# Reshaping a nanobody against a DUF1508 domain-containing protein

The target was a DUF1508 domain-containing protein from Gammaproteobacteria.

Target sequence: MSRFELNKSDDGKFNFSLKGDNGETLLVNSKPYFSKGSAMSDISSIRNNCEYEDRYERKEANGKYFFNLQAANHAVLGVSEEYPNEQMLEDAIALAKSQGTTGDIQASA

Starting nanobody, numbered sequentially along the chain: QVQLQESGGGLVQAGGSLRLSCAASGSLSGHFWMGWYRQAPGKQREFVAISGDTETIYAGSVKGRFTISRDNAKNTVYLQMNSLEPEDTAVYYCNVWLRGRDYWGQGTQVTVSA

In silico complex, binder last:
Amino acid sequence: MSRFELNKSDDGKFNFSLKGDNGETLLVNSKPYFSKGSAMSDISSIRNNCEYEDRYERKEANGKYFFNLQAANHAVLGVSEEYPNEQMLEDAIALAKSQGTTGDIQASA
Amino acid sequence: QVQLQESGGGLVQAGGSLRLSCAASGSLSGHFWMGWYRQAPGKQREFVAISGDTETIYAGSVKGRFTISRDNAKNTVYLQMNSLEPEDTAVYYCNVWLRGRDYWGQGTQVTVSA
Repeated sequence: MSRFELNKSDDGKFNFSLKGDNGETLLVNSKPYFSKGSAMSDISSIRNNCEYEDRYERKEANGKYFFNLQAANHAVLGVSEEYPNEQMLEDAIALAKSQGTTGDIQASA
Repeated sequence: QVQLQESGGGLVQAGGSLRLSCAASGSLSGHFWMGWYRQAPGKQREFVAISGDTETIYAGSVKGRFTISRDNAKNTVYLQMNSLEPEDTAVYYCNVWLRGRDYWGQGTQVTVSA
């Protein structure tokens, strides 16, 4: 089952990841969070935006591929891991579109 | 892999201004956030401000008084601190946040006298 995992670091910051059905990391937070509420708000925004192709910004840096997931106003909501080729990038986008609407949020802190 | 060099700290009277700067070098690619934290005597290090490519975030206690800016061509972040108060006295640390990892400078002392 796909899910969001929300964790609090020892330094008090909050981090999230979207885990796919097979446990793969599809998205992580694109900025540091200083409250649980702000992280949860952006998780909700991801759930509302991840289905739409125009919310994905494809990026390439240093021979690696990744994507940003954006809200309609272009605010970056999450970022992918880095992939070695474009095919793996496109596969990850397809999974984020289909699995990022999950209502399952596991908070460990 | 990321080196940070702060400058601009010092002693200033309440109501005064200071500008901090920090240059980053090393292995920086993709989206990263640059900013400032501070640590007052006897307290935990606390967030002050950070800047991404198009977005800035401020701690509530400094909003309206401090302005963060970046020169992306030089990988340099600035903190303009106006209307300084004695409560702003702290070591100010430059920070880079990149894909969940924090990189820290050595810190620069800011002292605001009454």

All structures and changes in binding described here were computed, not measured.

## Round 1: Tyrosine in place of Ile57

Tyrosine in place of Ile57, in CDR2, made the binder less sticky in the prediction. Ile57 had no steady contact with the target, and the variant could not be placed reliably, so the contacts left the loss unexplained.

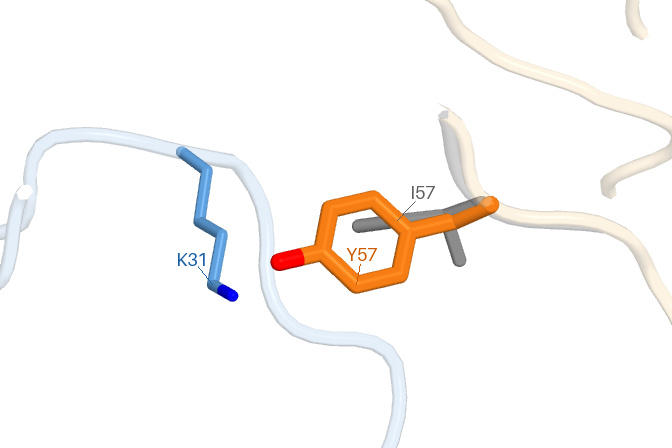
Tyrosine in place of Ile57, laid onto the earlier pose near target Lys31, with the old side chain gray, the new one orange and target residues blue. The close-ups each come from a single predicted structure, whose polar contacts are dashed; the text follows the consensus of the predictions, so the two can differ.

## Round 2: Phenylalanine, alanine and lysine in place of Trp97, Gly100 and Arg101

Phenylalanine in place of Trp97, alanine in place of Gly100 and lysine in place of Arg101 gave a better predicted binder, and all were kept. Within CDR3, Phe97 covered target Ser30, Lys31 and Pro32 as tryptophan had, while Ala100 reached target Val28, a hydrophobic contact glycine had lacked. Position 101 still had no steady partner. Binder Ser29 gained target Phe66, and binder Arg99 lost a hydrogen bond to the backbone of target Ser80. No swap could be credited alone.

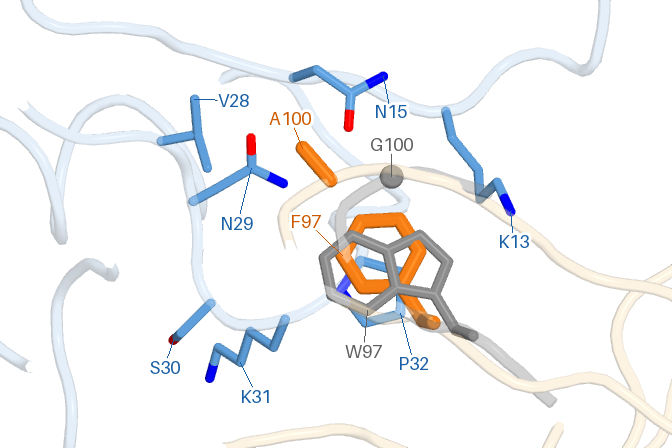
Phenylalanine in place of Trp97 and alanine in place of Gly100, with target Val28, Ser30, Lys31 and Pro32.

## Round 3: Serine in place of Asp102

Predicted affinity fell with serine in place of Asp102. This CDR3 aspartate had formed a salt bridge with target Lys13 while lying near the like-charged target Asp11. Serine offered Lys13 only a hydrogen bond, and binder Glu55 lost its salt bridge to target Lys31. The attraction to Lys13 apparently outweighed the repulsion.

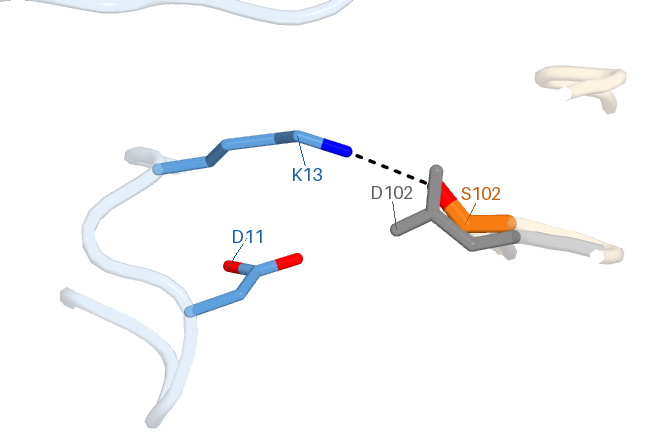
Serine in place of Asp102, with target Asp11 and Lys13.

## Round 4: Glutamate, leucine and threonine in place of Ser29, Gly30 and Asp102

Glutamate in place of Ser29, leucine in place of Gly30 and threonine in place of Asp102 left the modelled binder far less sticky. No dependable pose emerged. The swaps enlarged two CDR1 residues beside target Phe66 and removed the charge facing target Lys13, and either change could have hurt.

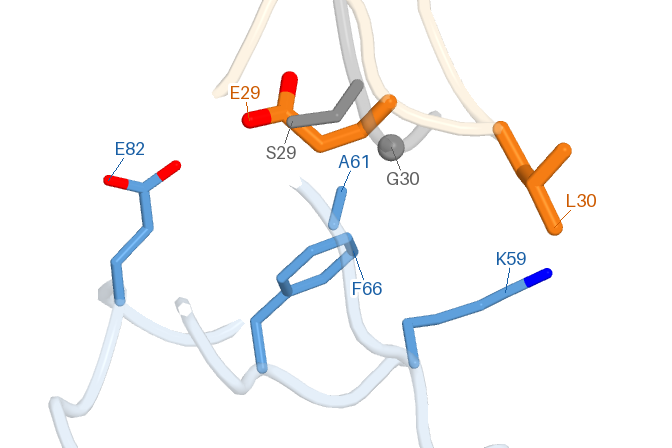
Glutamate in place of Ser29 and leucine in place of Gly30, with target Ala61, Phe66 and Glu82.

## Round 5: Isoleucine in place of Leu28

Isoleucine in place of Leu28 was predicted to bind about as well as the best design so far, and was not kept. Neither isomer at this CDR1 position made steady contact with the target.

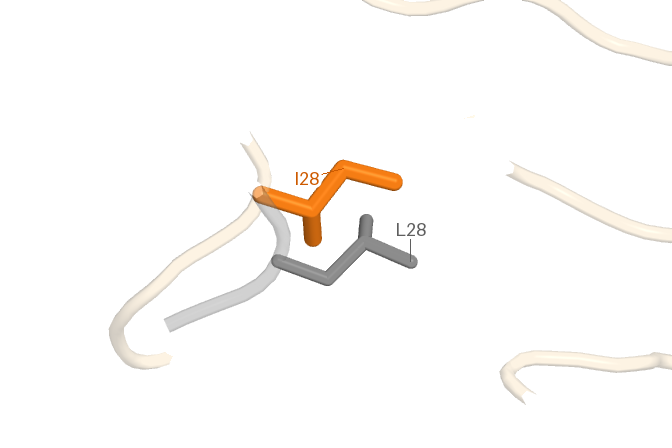
Isoleucine in place of Leu28, with no target residue near enough to draw.

## Round 6: Tyrosine and serine in place of Arg99 and Asp102

Computed affinity decreased with tyrosine in place of Arg99 and serine in place of Asp102. Arg99 had rested against target Val79 and formed a salt bridge with target Glu82. Tyrosine lay along target Val79, Ser80 and Glu81, while Ser102 only grazed target Asp11 and Lys13. CDR3 had lost both salt bridges, though the serine alone had already been unfavorable.

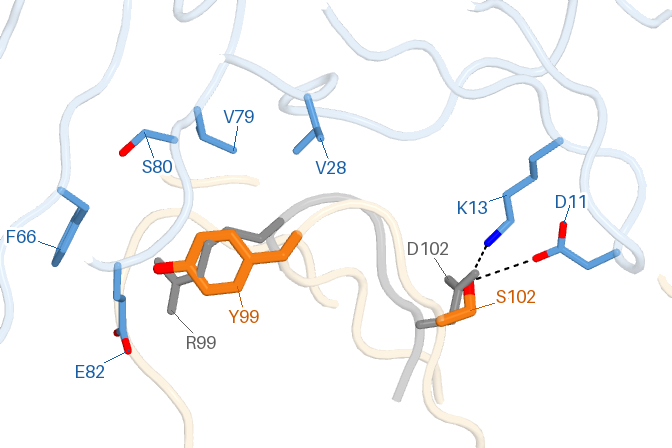
Tyrosine in place of Arg99 and serine in place of Asp102, with target Asp11, Lys13, Val79 and Glu82.

## Round 7: Leucine and phenylalanine in place of Phe97 and Asp102

Leucine in place of Phe97, with phenylalanine in place of Asp102, made the binder much less sticky in the model. Its position on the target became uncertain. The swaps shrank the side chain covering target Ser30 to Pro32 and put an uncharged ring where aspartate had paired with target Lys13.

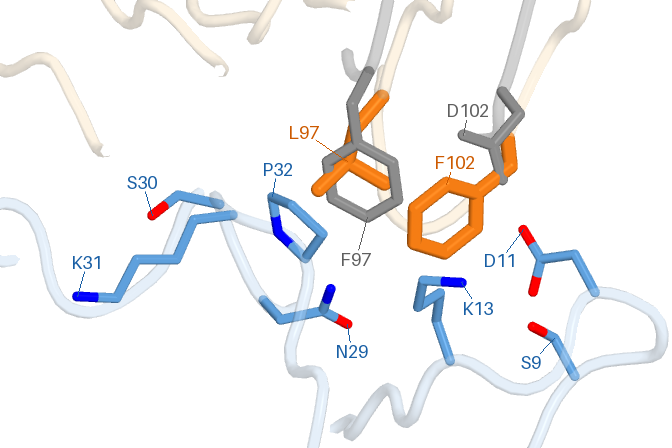
Leucine in place of Phe97 and phenylalanine in place of Asp102, with target Asp11, Lys13, Lys31 and Pro32.

## Round 8: Tyrosine, leucine and asparagine in place of His31, Phe97 and Asp102

Tyrosine in place of His31, leucine in place of Phe97 and asparagine in place of Asp102 produced a far poorer predicted binder. His31, in CDR1, had touched target Val76, but the variant had no reliable pose to compare. Asparagine resembles aspartate without the charge, so the missing salt bridge was again one suspect.

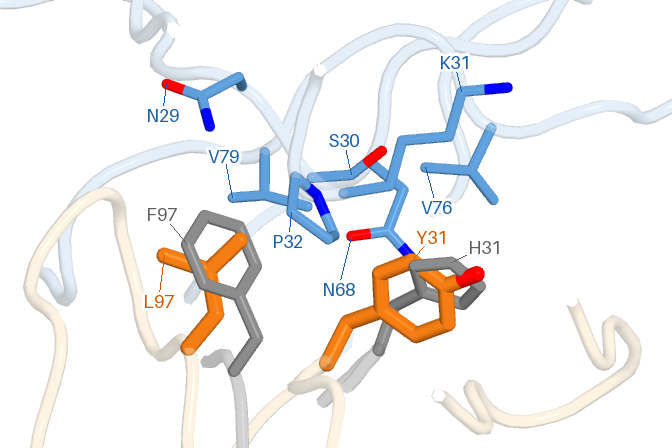
Tyrosine in place of His31 and leucine in place of Phe97, with target Lys31, Pro32 and Val76.

## Round 9: Glutamine, threonine and valine in place of Trp33, Phe97 and Arg99

Expected affinity dropped sharply with glutamine in place of Trp33, threonine in place of Phe97 and valine in place of Arg99. No convincing complex formed. Both binder rings had pressed against target Lys31 and Pro32, and smaller polar residues probably covered that patch poorly. Valine also could not pair with target Glu82.

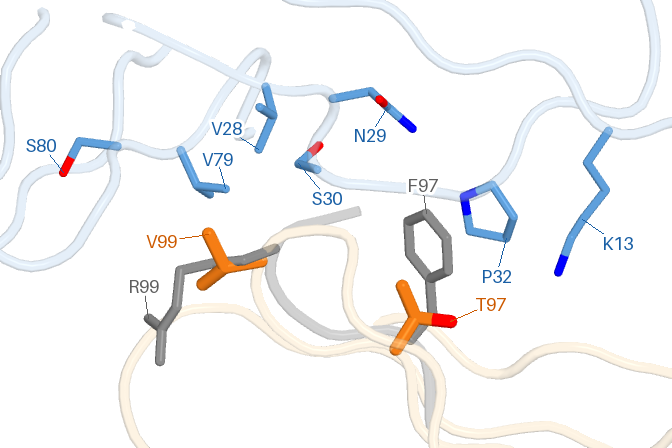
Threonine in place of Phe97 and valine in place of Arg99, laid onto the earlier pose near target Ser30, Pro32 and Val79.

## Round 10: Glycine and glutamate in place of Ser29 and Phe97

Glycine in place of Ser29 and glutamate in place of Phe97 rendered the modelled binder far less sticky. The pose was again uncertain. Glycine removed the side chain beside target Phe66, and glutamate put a charge where a ring had met target Pro32, which may have been costly to bury.

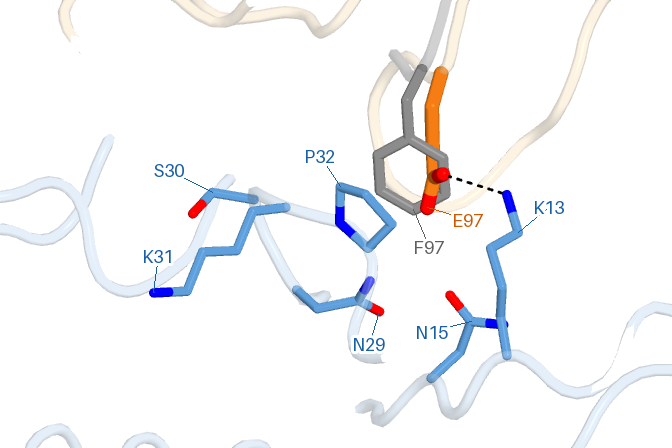
Glutamate in place of Phe97, with target Ser30, Lys31 and Pro32.

## Round 11: Arginine and leucine in place of Glu55 and Phe97

Arginine in place of Glu55, with leucine in place of Phe97, was predicted to give a much poorer binder. The variant found no trustworthy placement. Glu55, in CDR2, had paired with target Lys31, so arginine may have turned attraction into repulsion. The leucine's share could not be separated.

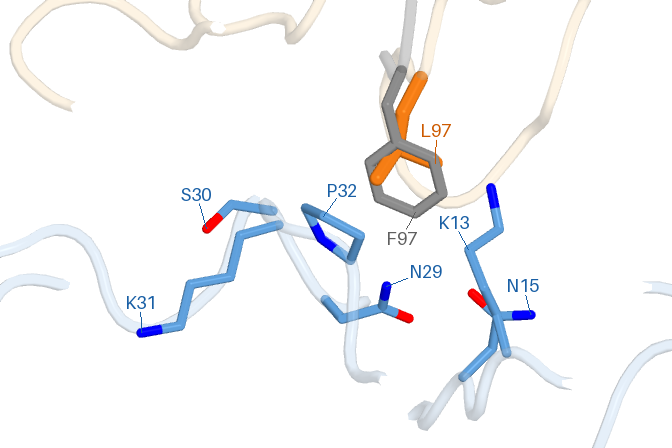
Leucine in place of Phe97, with target Ser30, Lys31 and Pro32.

## Round 12: Threonine, glutamate and glutamine in place of Ser29, His31 and Arg99

Predicted affinity declined with threonine in place of Ser29, glutamate in place of His31 and glutamine in place of Arg99. Position 29 shifted from target Phe66 to Ala61, and Glu31 set a charge against the hydrophobic target Val76. Gln99 still touched target Val79 but lacked the salt bridge to Glu82. Binder Trp33 also lost its hydrogen bond to the backbone of target Ser30.

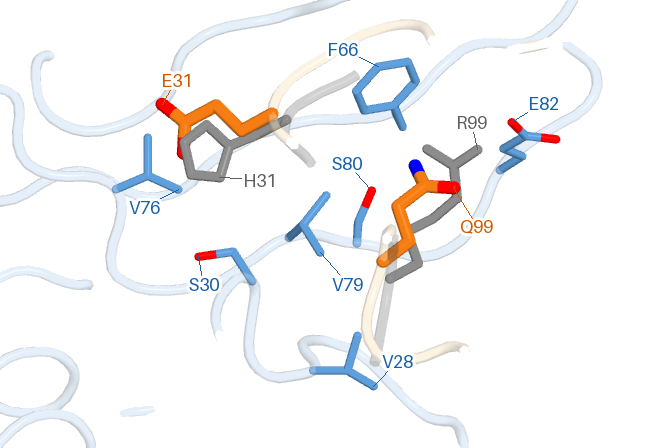
Glutamate in place of His31 and glutamine in place of Arg99, with target Val76, Val79 and Glu82.

## Round 13: Threonine and valine in place of Gly30 and Ile50

Threonine in place of Gly30 and valine in place of Ile50 made the binder far stickier in the prediction, and both were carried forward. Where glycine had only brushed target Phe66, threonine sat against it and hydrogen-bonded to target Asn68. In CDR2, the shorter Val50 kept target Phe34 but let go of Pro32. Binder Phe97 gained target Lys13, and binder Arg99 regained its bond to the target Ser80 backbone, suggesting that the interface had resettled.

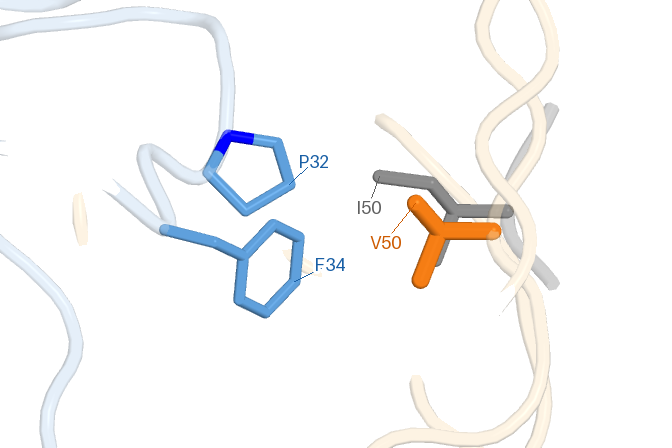
Valine in place of Ile50, with target Pro32 and Phe34.

## Round 14: Glycine and isoleucine in place of Thr30 and His31

Glycine in place of Thr30 and isoleucine in place of His31 gave a better predicted binder, which became the best design so far. Restoring glycine gave up the bond to target Asn68, so that bond was evidently dispensable. Ile31 met target Val76 as histidine had, plausibly as a better hydrophobic match. Framework Tyr37 of the binder reached target Asp11, while binder Glu55 lost its salt bridge.

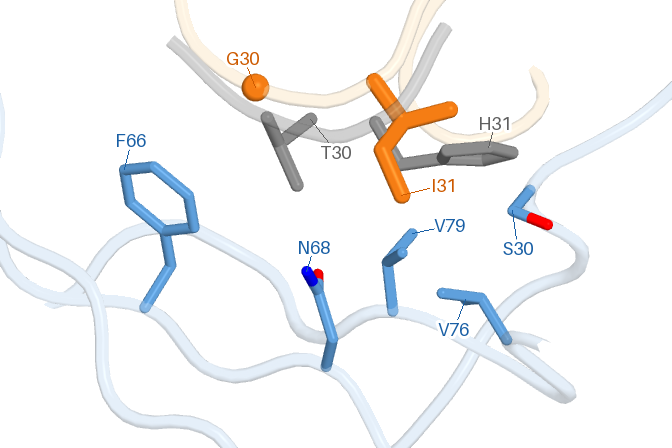
Glycine in place of Thr30 and isoleucine in place of His31, with target Phe66, Asn68 and Val76.

## Round 15: Tryptophan in place of Arg99

Computed affinity fell steeply with tryptophan in place of Arg99. The ring spread over target Phe66, Val79 and Glu82 but could not replace arginine's salt bridge to Glu82. Binder Glu55 regained target Lys31, while binder Tyr37 lost target Asp11. Made alone, this swap suggested that charge mattered more here than broad packing.

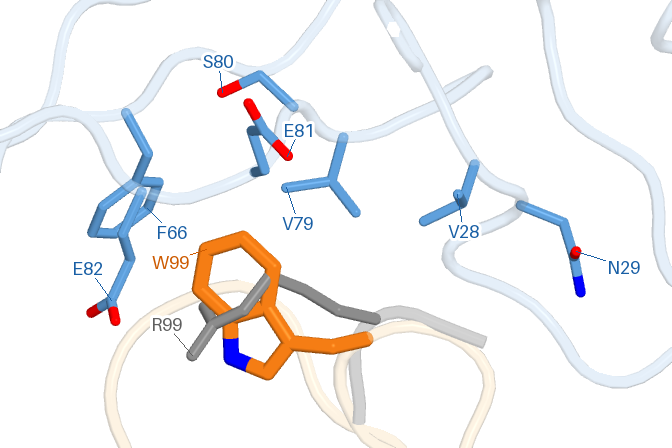
Tryptophan in place of Arg99, with target Phe66, Val79 and Glu82.

## Round 16: Leucine in place of Phe97

Leucine in place of Phe97 made the modelled binder stickier, and was kept. Leucine held target Lys31 and Pro32 and released Lys13, while the binder's framework Trp104 reached target Asp11. The smaller side chain may have let the framework approach more closely. The earlier losses with Leu97 could therefore have come from the accompanying swaps, or from the older background with Ile50 and His31.

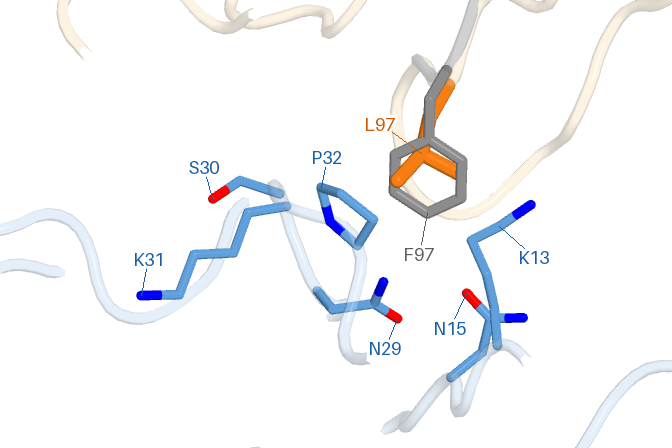
Leucine in place of Phe97, with target Lys13, Lys31 and Pro32.

## Round 17: Asparagine in place of Ser29

Asparagine in place of Ser29 left predicted binding about unchanged, and was not kept. Serine had hydrogen-bonded to target Glu82. Asparagine retained that bond, added one to target Asn62 and touched target Ala61 and Phe66, yet these extra contacts brought no clear gain.

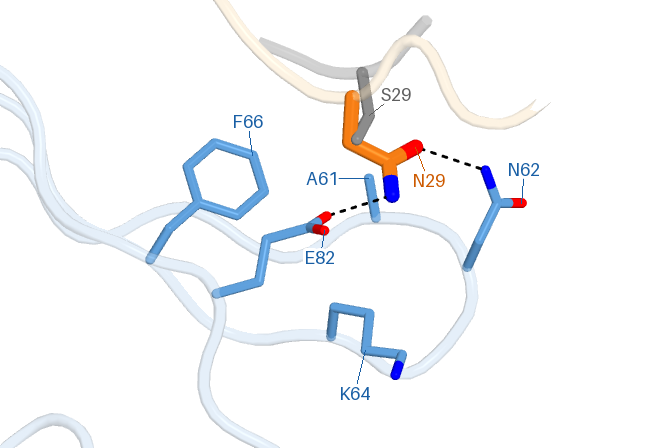
Asparagine in place of Ser29, with target Ala61, Asn62, Phe66 and Glu82.

## The final design

The best design overall came from round 16: QVQLQESGGGLVQAGGSLRLSCAASGSLSGIFWMGWYRQAPGKQREFVAVSGDTETIYAGSVKGRFTISRDNAKNTVYLQMNSLEPEDTAVYYCNVLLRAKDYWGQGTQVTVSA

It differed from the start by Ile31, Val50, Leu97, Ala100 and Lys101, and was predicted to bind far better, with a confidently modelled interface.

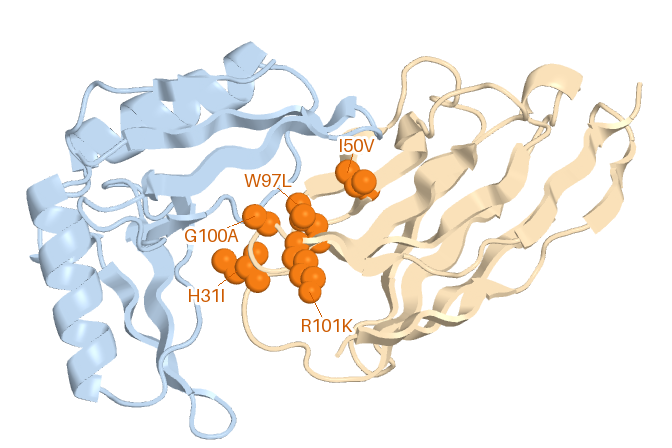
The final complex, with the target pale blue, the binder pale orange and side chains that differ from the start as orange spheres.

## What this target wants from a binder

The predictions favored two charged anchors in CDR3: Arg99 against target Glu82, and Asp102 against target Lys13. Every variant replacing either fared worse.

Elsewhere they favored mostly hydrophobic packing. Binder Trp33 and Leu97 covered target Lys31 and Pro32, binder Phe47 and Val50 met target Phe34, and binder Ile31 and Ala100 met target Val76 and Val28, respectively. Several of these residues arrived with other swaps, so their individual worth remained uncertain. Binder Tyr37 and Trp104 added framework contacts around target Asp11, and either serine or asparagine at binder position 29 could hydrogen-bond to target Glu82.

The predictions argued against neutralizing either anchor, even for more contact, and against tyrosine at binder position 57. Less firmly, since they were tried only in combination, they disfavored polar residues at binder positions 33 and 97 and a positive charge at 55.